Researcher: The target is Blc, a bacterial outer membrane lipoprotein. The site spans its hydrophobic N-terminal helix, several strands and the nearby loops.

Target: MNIVLLMVALLTSCTRIPEGLKPVENFDINRYLGTWYEIARLDNRFEKGLDKISATYSRRADGGIDVLNIGWNPQTREWEKAEGKGYFIEQADKGRLKVSFFGPLYGAYNIINLDKKNYAYSMVTGPNKSYLWILSRTRQLPKADLEGLIKQAKEQGFDTDQLIFARQD

Starting 68-residue minibinder: PPPNLYMLDAMLKAADEGAPIPELDAILAFLKRELEKGKAEGKVPYEIRLMQEFIDELEEKIQARKAQ

Computed backbone of the complex, before any changes:
């Protein structure tokens, strides 16, 4: 298989939504912009060891979004940041995006639960159920909302016993 | 949330699952070119470290397979 076909296959695999999950409908990107704080995650190599994690989204002139991720590294006592770009995979009213932090390397950003009333919390997965984030507009998420999100994630097959609850002082 | 570089993890998995060495070498060369482009474009140190660590890991897997 030549490298072009391999890269297309990898992009397709890494921008999927996990089987049995659907992105939120009637999604309004303009209400999603601004800063989101990470309340919980399934751990991953890119956030390992970081806390006080937030993501800030803003509109791009090309119809996509700019992404700024920030996290505290307690070992080095420095803030780490990563800058990326995101685009819709489907219609702009569905919570199904792809994001890249480095060149043409995209990955899925699938919003699978969203506070439709106030956009106060969001639950996001990657291309498979090893990746999960619970995000909040505030640094603390009310326990009832958090417990409801965890219950949904468990019902949908995520390994919620492995969730890491990030510090957000 | 911080989106992950899932394609990088998929490339490591392909190496573990026996993808042909010439294809892995081509992927490695591509990633090295993207890293140099990122440096020239002013990617922040954190992003550069992450990509370099992934490249090193992939190269290690390729060399281990060549030694078999």
């Amino acid at each position: 298989m030549n490298i072009v076909l391999l890269m297309v296959a990898l992009l397709t695999s890494c921008t999927r939504i996990p089987e049995g999950l659907k992105p939120v409908e009637n999604f309004d990107i303009n209400r999603y912009l601004g800063t989101w704080y990470e309340i919980a995650r399934l751990d991953n190599r890119f956030e390992k060891g970081l806390d006080k994690i937030s993501a800030t989204y803003s509109r791009r002139a090309d119809g996509g979004i700019d992404v700024l991720n920030i996290g505290w590294n307690p070992q080095t006592r420095e803030w780490e940041k990563a800058e990326g770009k995101g685009y819709f995979i489907e219609q702009a009213d569905k919570g199904r995006l792809k994001v890249s932090f480095f060149g043409p390397l995209y990955g899925a950003y699938n919003i699978i639960n969203l506070d439709k009333k106030n956009y106060a919390y969001s639950m996001v997965t990657g291309p498979n159920k090893s990746y999960l984030w619970i995000l909040s507009r505030t640094r603390q998420l009310p326990k009832a909302d958090l417990e409801g999100l965890i219950k949904q994630a468990k019902e949908q097959g995520f390994d919620t016993d492995q969730l890491i609850f990030a510090r957000q002082d | 949330p911080p989106p992950n570089l899932y394609m990088l993890d998929a490339m490591l998995k392909a190496a573990d699952e026996g993808a042909p060495i010439p294809e892995l070498d081509a992927i490695l060369a591509f990633l090295k070119r993207e890293l140099e482009k990122g440096k020239a474009e002013g990617k922040v140190p954190y992003e550069i470290r992450l990509m370099q660590e992934f490249i090193d890991e992939l190269e290690e897997k390729i060399q281990a397979r060549k030694a078999q």

Modeller: All structures and binding outcomes here are computed, not measured. Substitutions are always in the binder, and the residues they contact are the target's. Only improvements carry forward.

Researcher: Are E23F and M51Y predicted to improve on the start? E23 touches M1, and M51 touches F102.

Modeller: No, roughly equal. F23 reaches I3, L6 and M7, and Y51 keeps F102. Other contacts with the target helix disappear, perhaps cancelling the gain.

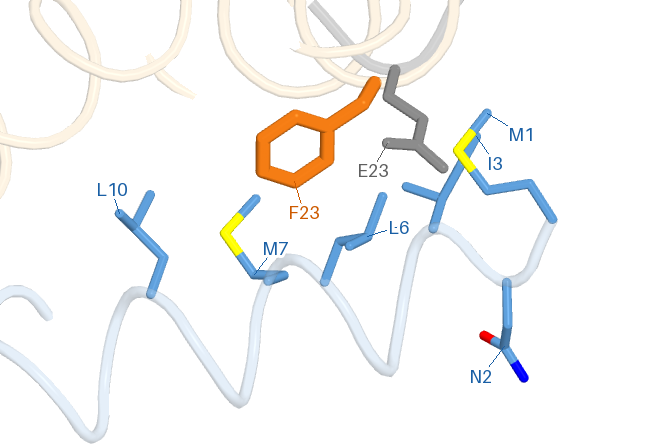
E23F near target I3, L6 and M7, with the old side chain gray, the new orange and target residues blue. Here and below, any dashes link polar atoms that lie close in one sampled model; a bond that most other predictions lack is treated as absent in the text.

Researcher: Is binding better after M7W and E47Y? Binder M7 lies against L10, L11, C14 and L105; binder E47 touches A82 and F102 and hydrogen-bonds to E83's backbone.

Modeller: Predicted binding is unchanged. W7 gains a hydrogen bond to Y106's backbone, while Y47 loses E83 and touches F101, possibly an even trade.

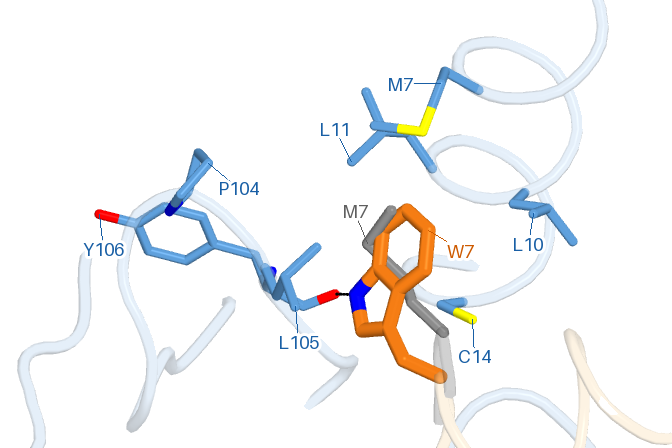
M7W near target L10, L11 and Y106.

Researcher: Do Y6V and E47K improve affinity? Binder E47 sits by A82, E83 and F102, and Y6 nestles among C14, G107, A108, G126, P127, Y131 and W133.

Modeller: No, modelled affinity is steady. V6 loses A108, G126 and W133, but K47 adds a hydrogen bond to F101's backbone, which may compensate.

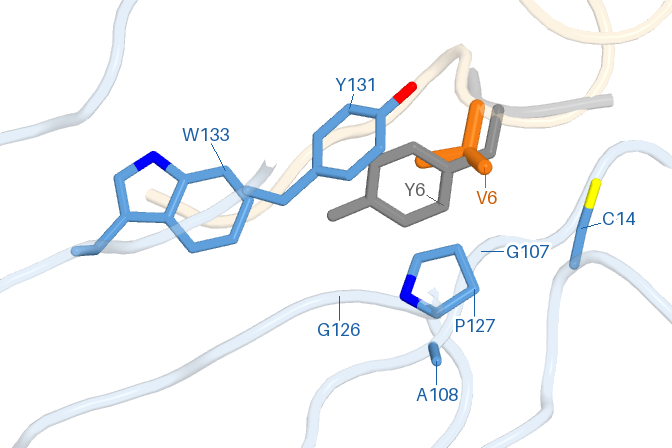
Y6V near target C14, Y131 and W133.

Researcher: Evaluate E23K with F30V. In helix 2, E23 meets M1 and F30 spans target M7, P104 and L105.

Modeller: A worse predicted binder. K23 keeps M1, but V30 reaches only I3, probably too short to bridge the target's helix and loop.

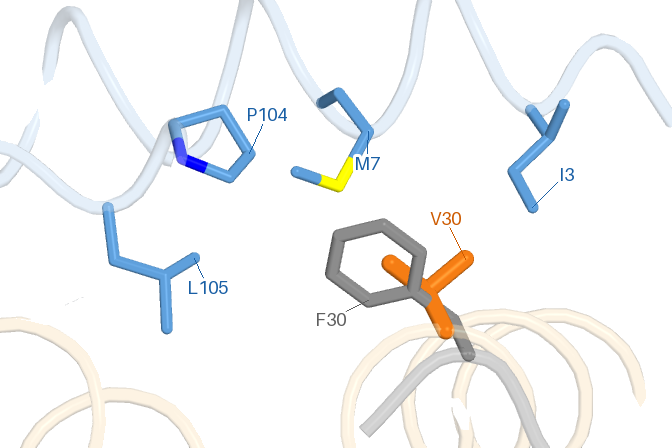
F30V near target I3, M7 and P104.

Researcher: Is M7F with E47Q an upgrade? The methionine faces the target helix and L105; the glutamate faces A82, E83 and F102.

Modeller: Yes, a predicted upgrade, and now the running best. F7 adds target M7, and Q47 hydrogen-bonds to the backbones of both E83 and F101. Fuller packing or the added bond could be responsible.

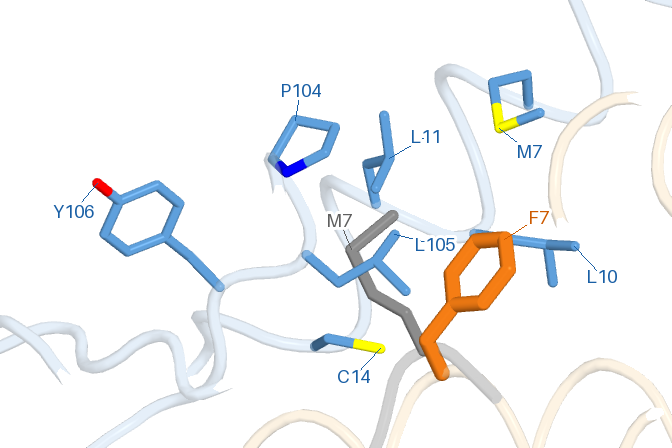
M7F near target M7, L10 and L105.

Researcher: Is binding better after L12V and A26M? L12 grazes R45, and A26 touches I3.

Modeller: Unchanged in the model. Both keep their partners, so the longer methionine apparently finds nothing more to grip.

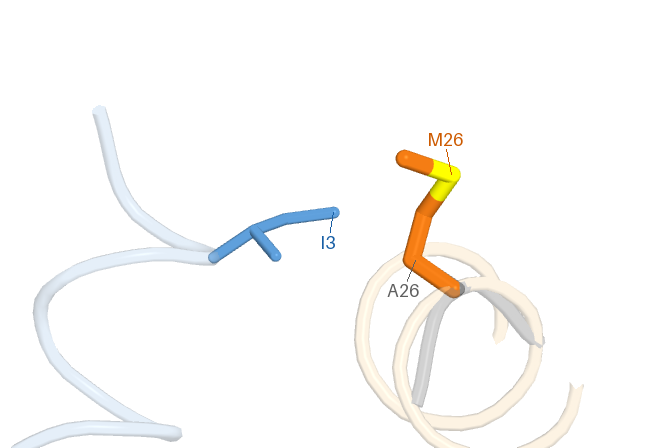
A26M beside target I3.

Researcher: Do F30L and M51V improve affinity? F30 bridges target M7, P104 and L105, while M51 rests on F102.

Modeller: No, predicted affinity drops. V51 keeps F102, but L30 only brushes I3 and M7, again suggesting that the ring's reach matters.

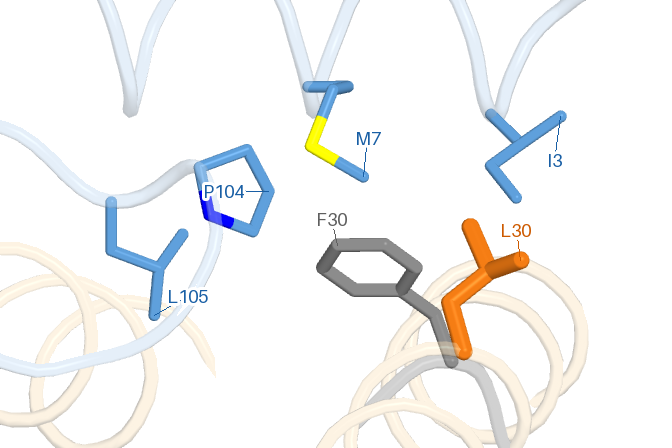
F30L near target M7, P104 and L105.

Researcher: Evaluate P2G with M51L. P2 contacts F46, and M51 contacts F102.

Modeller: Equivalent, as computed. G2 makes only glancing contacts, and leucine seems an adequate hydrophobic replacement against F102.

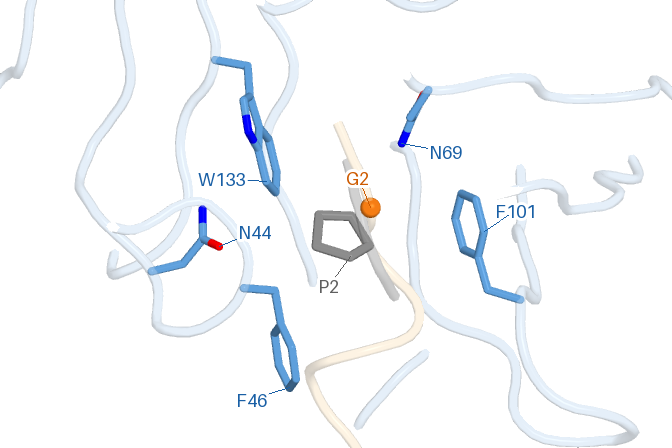
P2G near target F46, N69 and F101.

Researcher: Is L12S with Y46Q an upgrade? L12 skims R45; Y46 touches E80 and hydrogen-bonds to F46's backbone.

Modeller: More of a predicted sidegrade. S12 has no steady partner, and Q46 bonds to E80 instead, plausibly replacing the lost hydrogen bond.

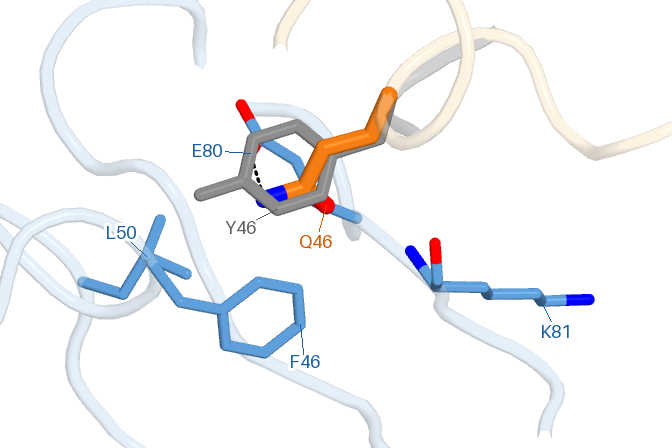
Y46Q near target F46 and E80.

Researcher: Do F7L and L12F beat the running best? F7 covers target M7, L10, L11, C14 and L105; L12 hardly reaches R45.

Modeller: No, they are predicted roughly equal. L7 retains only L10 and L11, while F12 settles against R45, perhaps offsetting that loss.

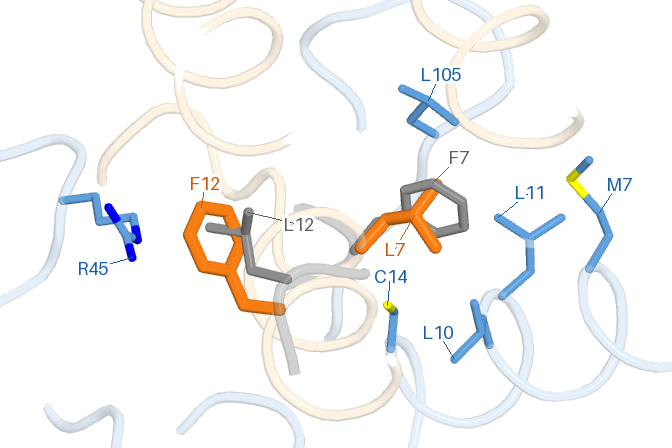
F7L and L12F near target L10, L11 and R45.

Researcher: Is binding better after P3L and Y6R? P3 touches V99, S100 and F101; Y6 fills the pocket by Y131 and W133, bonding to A108's backbone.

Modeller: No, it is predicted to be far worse. L3 touches F46 and F101, and R6 keeps only C14 and P127. The pocket probably suits a charge poorly, though losing proline's rigidity may also hurt.

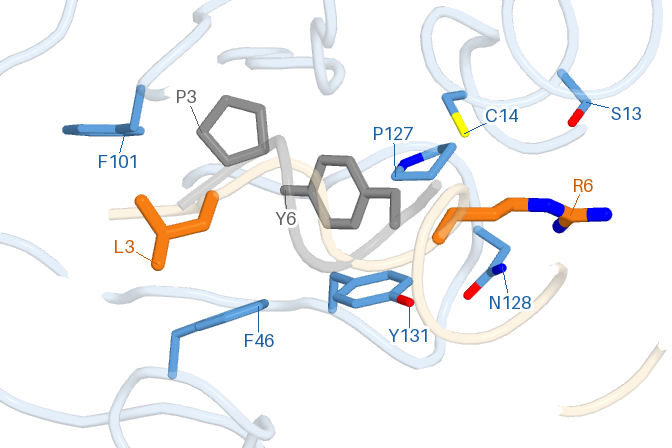
Y6R and P3L near target C14, F101 and P127.

Researcher: Do Y6E and F7W improve affinity? Y6 occupies that same pocket, and F7 lies along the target helix and L105.

Modeller: No, computed affinity drops. E6 retains C14, P127 and Y131, and W7 only C14 and L105. Burying a carboxylate and losing helix packing could both contribute.

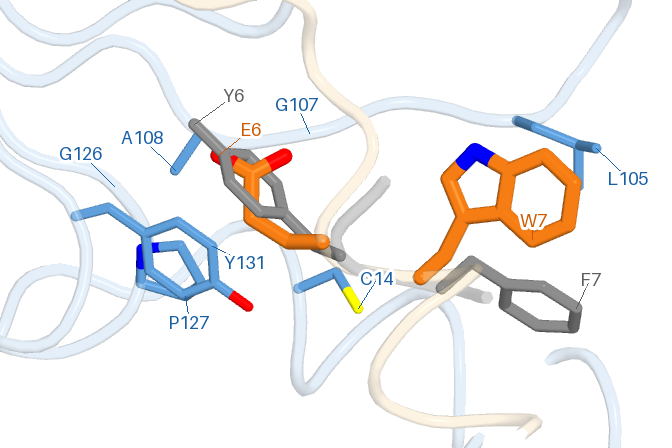
Y6E and F7W near target C14, L105 and Y131.

Researcher: Evaluate P1I with E34D. P1 rests on Y109 and W133, and E34 on F102 and P104.

Modeller: A worse binder, by prediction. I1 trades its aromatic partners for A55, and the shorter D34 scarcely reaches the loop. Either loss might explain it.

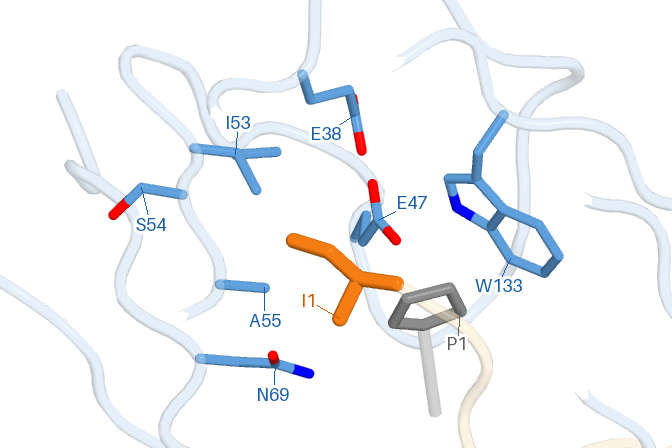
P1I near target A55 and W133.

Researcher: Is P2G with V44P an upgrade? These loop residues touch F46 and K81, respectively.

Modeller: Yes, a modelled upgrade, and both carry forward. G2's backbone hydrogen-bonds to target E47, and P44 adds E83. P2G brought no gain alongside M51L, so a proline-stiffened loop may matter, but neither substitution is isolated.

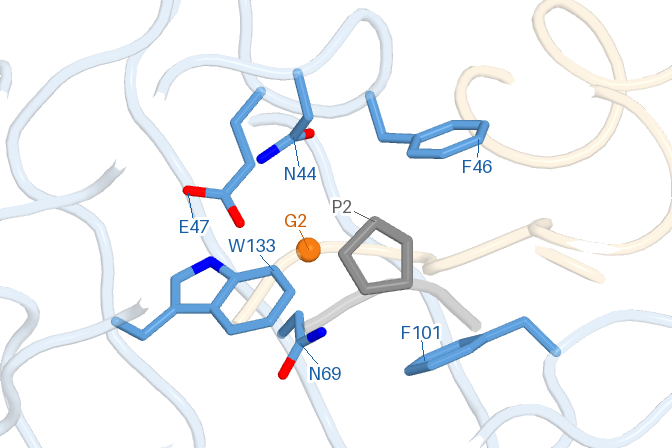
P2G near target F46 and E47.

Researcher: Do P22E and A26K improve on the new running best? Both original residues touch M1, and A26 also touches I3.

Modeller: No, roughly equal in the prediction. E22 has no lasting contact and K26 keeps only I3, suggesting their contacts with M1 matter little.

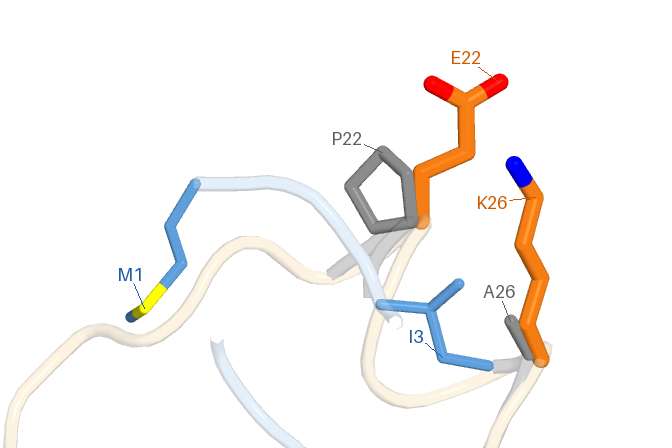
A26K and P22E near target M1 and I3.

Researcher: Is binding better after E34I and F54M? E34 lies against F102 and P104; F54, in helix 3, against R45.

Modeller: Better, yes, as predicted, and this becomes the running best. I34 adds L105, and M54 adds F46. Isoleucine plausibly suits that greasy loop better than glutamate, though the flexible methionine may share the credit.

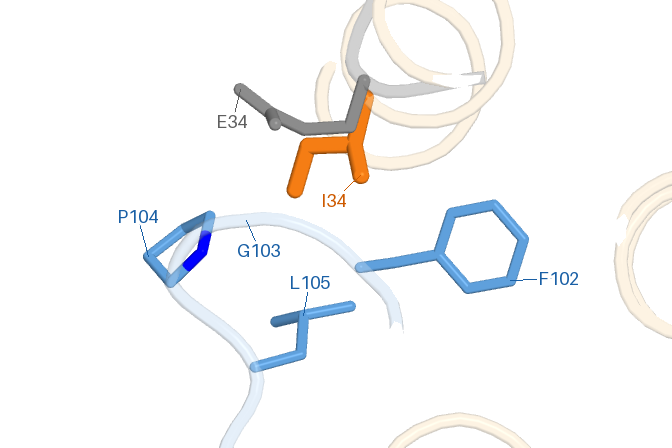
E34I near target F102, P104 and L105.

Researcher: Do E23D and Q47K improve affinity? E23 touches M1, N2 and I3; Q47 touches A82 and F102 and bonds to the E83 and F101 backbones.

Modeller: No, predicted affinity drops sharply. D23 shifts to L6, K47 loses both hydrogen bonds, and binder G2 loses its bond too. Lysine made both bonds in an earlier round, so the cause may involve D23 or the changed surroundings.

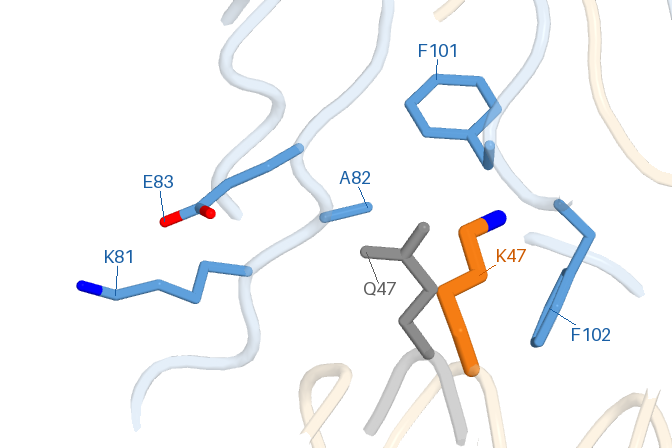
Q47K near target A82, E83 and F101.

Researcher: Evaluate F7D with M54L. F7 covers the target helix and L105, and M54 meets R45 and F46.

Modeller: A far worse predicted binder. L54 keeps both partners, but D7 retains only C14. A short, charged side chain facing this hydrophobic patch is the likely cause.

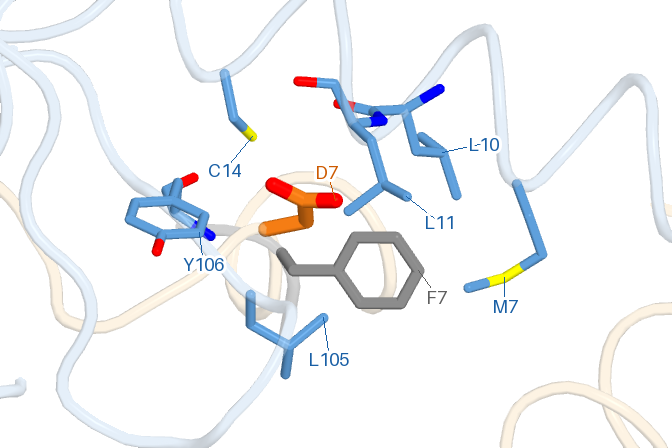
F7D near target L10, L11 and C14.

Researcher: Is L5K with F30L an upgrade? L5 touches F46 and F102, and F30 now touches only target M7.

Modeller: No, a predicted downgrade. K5 keeps F46 but exchanges F102 for N44 and Y131, and L30 loses steady contact. That fits the earlier losses on shrinking F30, though lysine may contribute.

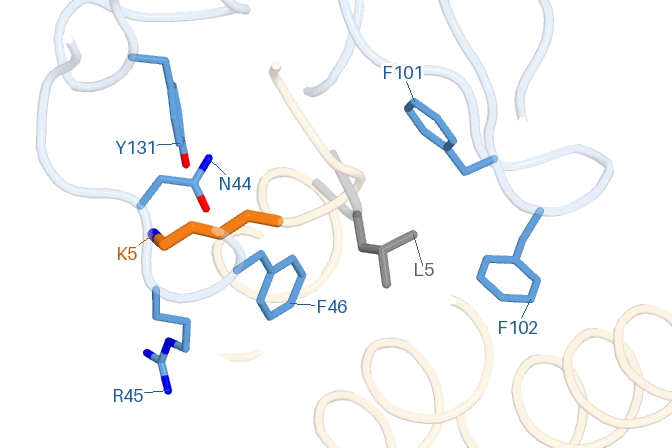
L5K near target F46, F102 and Y131.

Researcher: Which design is best overall?

Modeller: The one carrying P2G, M7F, E34I, V44P, E47Q and F54M. It is predicted to bind far better than the start, with a confidently modelled interface.

Its sequence: PGPNLYFLDAMLKAADEGAPIPELDAILAFLKRILEKGKAEGKPPYQIRLMQEMIDELEEKIQARKAQ

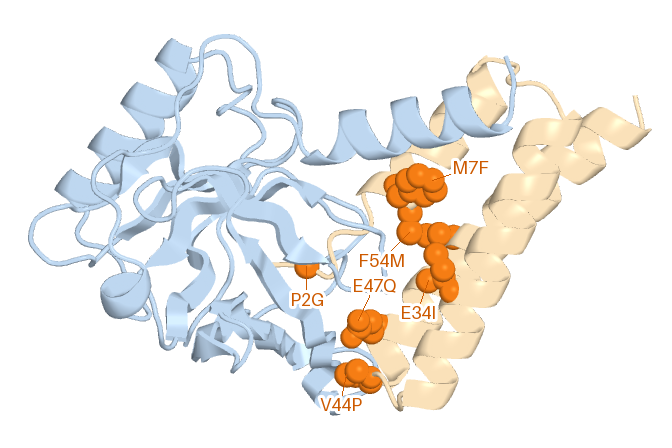
The final complex, with the target pale blue, the binder pale orange and side chains differing from the start as orange spheres.

Researcher: What does this target want from a binder?

Modeller: The predictions favor hydrophobic packing edged by polar contacts. Binder F7 and F30 put aromatic rings on the target helix, Y6 fills the pocket by target Y131, and I34 covers target F102, P104 and L105. Binder L5 and M54 meet target F46, while P1 rests on target W133 and P44 on target K81 and E83.

For polar contacts, the favored design uses binder Q47 against the target backbone, G2's backbone against target E47, and salt bridges from binder R49 and E57 to target E80 and R45. Binder positions 12, 22, 26 and 46 appear tolerant.

The predictions disfavor charge at binder positions 6 and 7, smaller side chains at 30, and the pairs P1I with E34D and E23D with Q47K. Because every round changes two residues, each single-position preference remains an inference.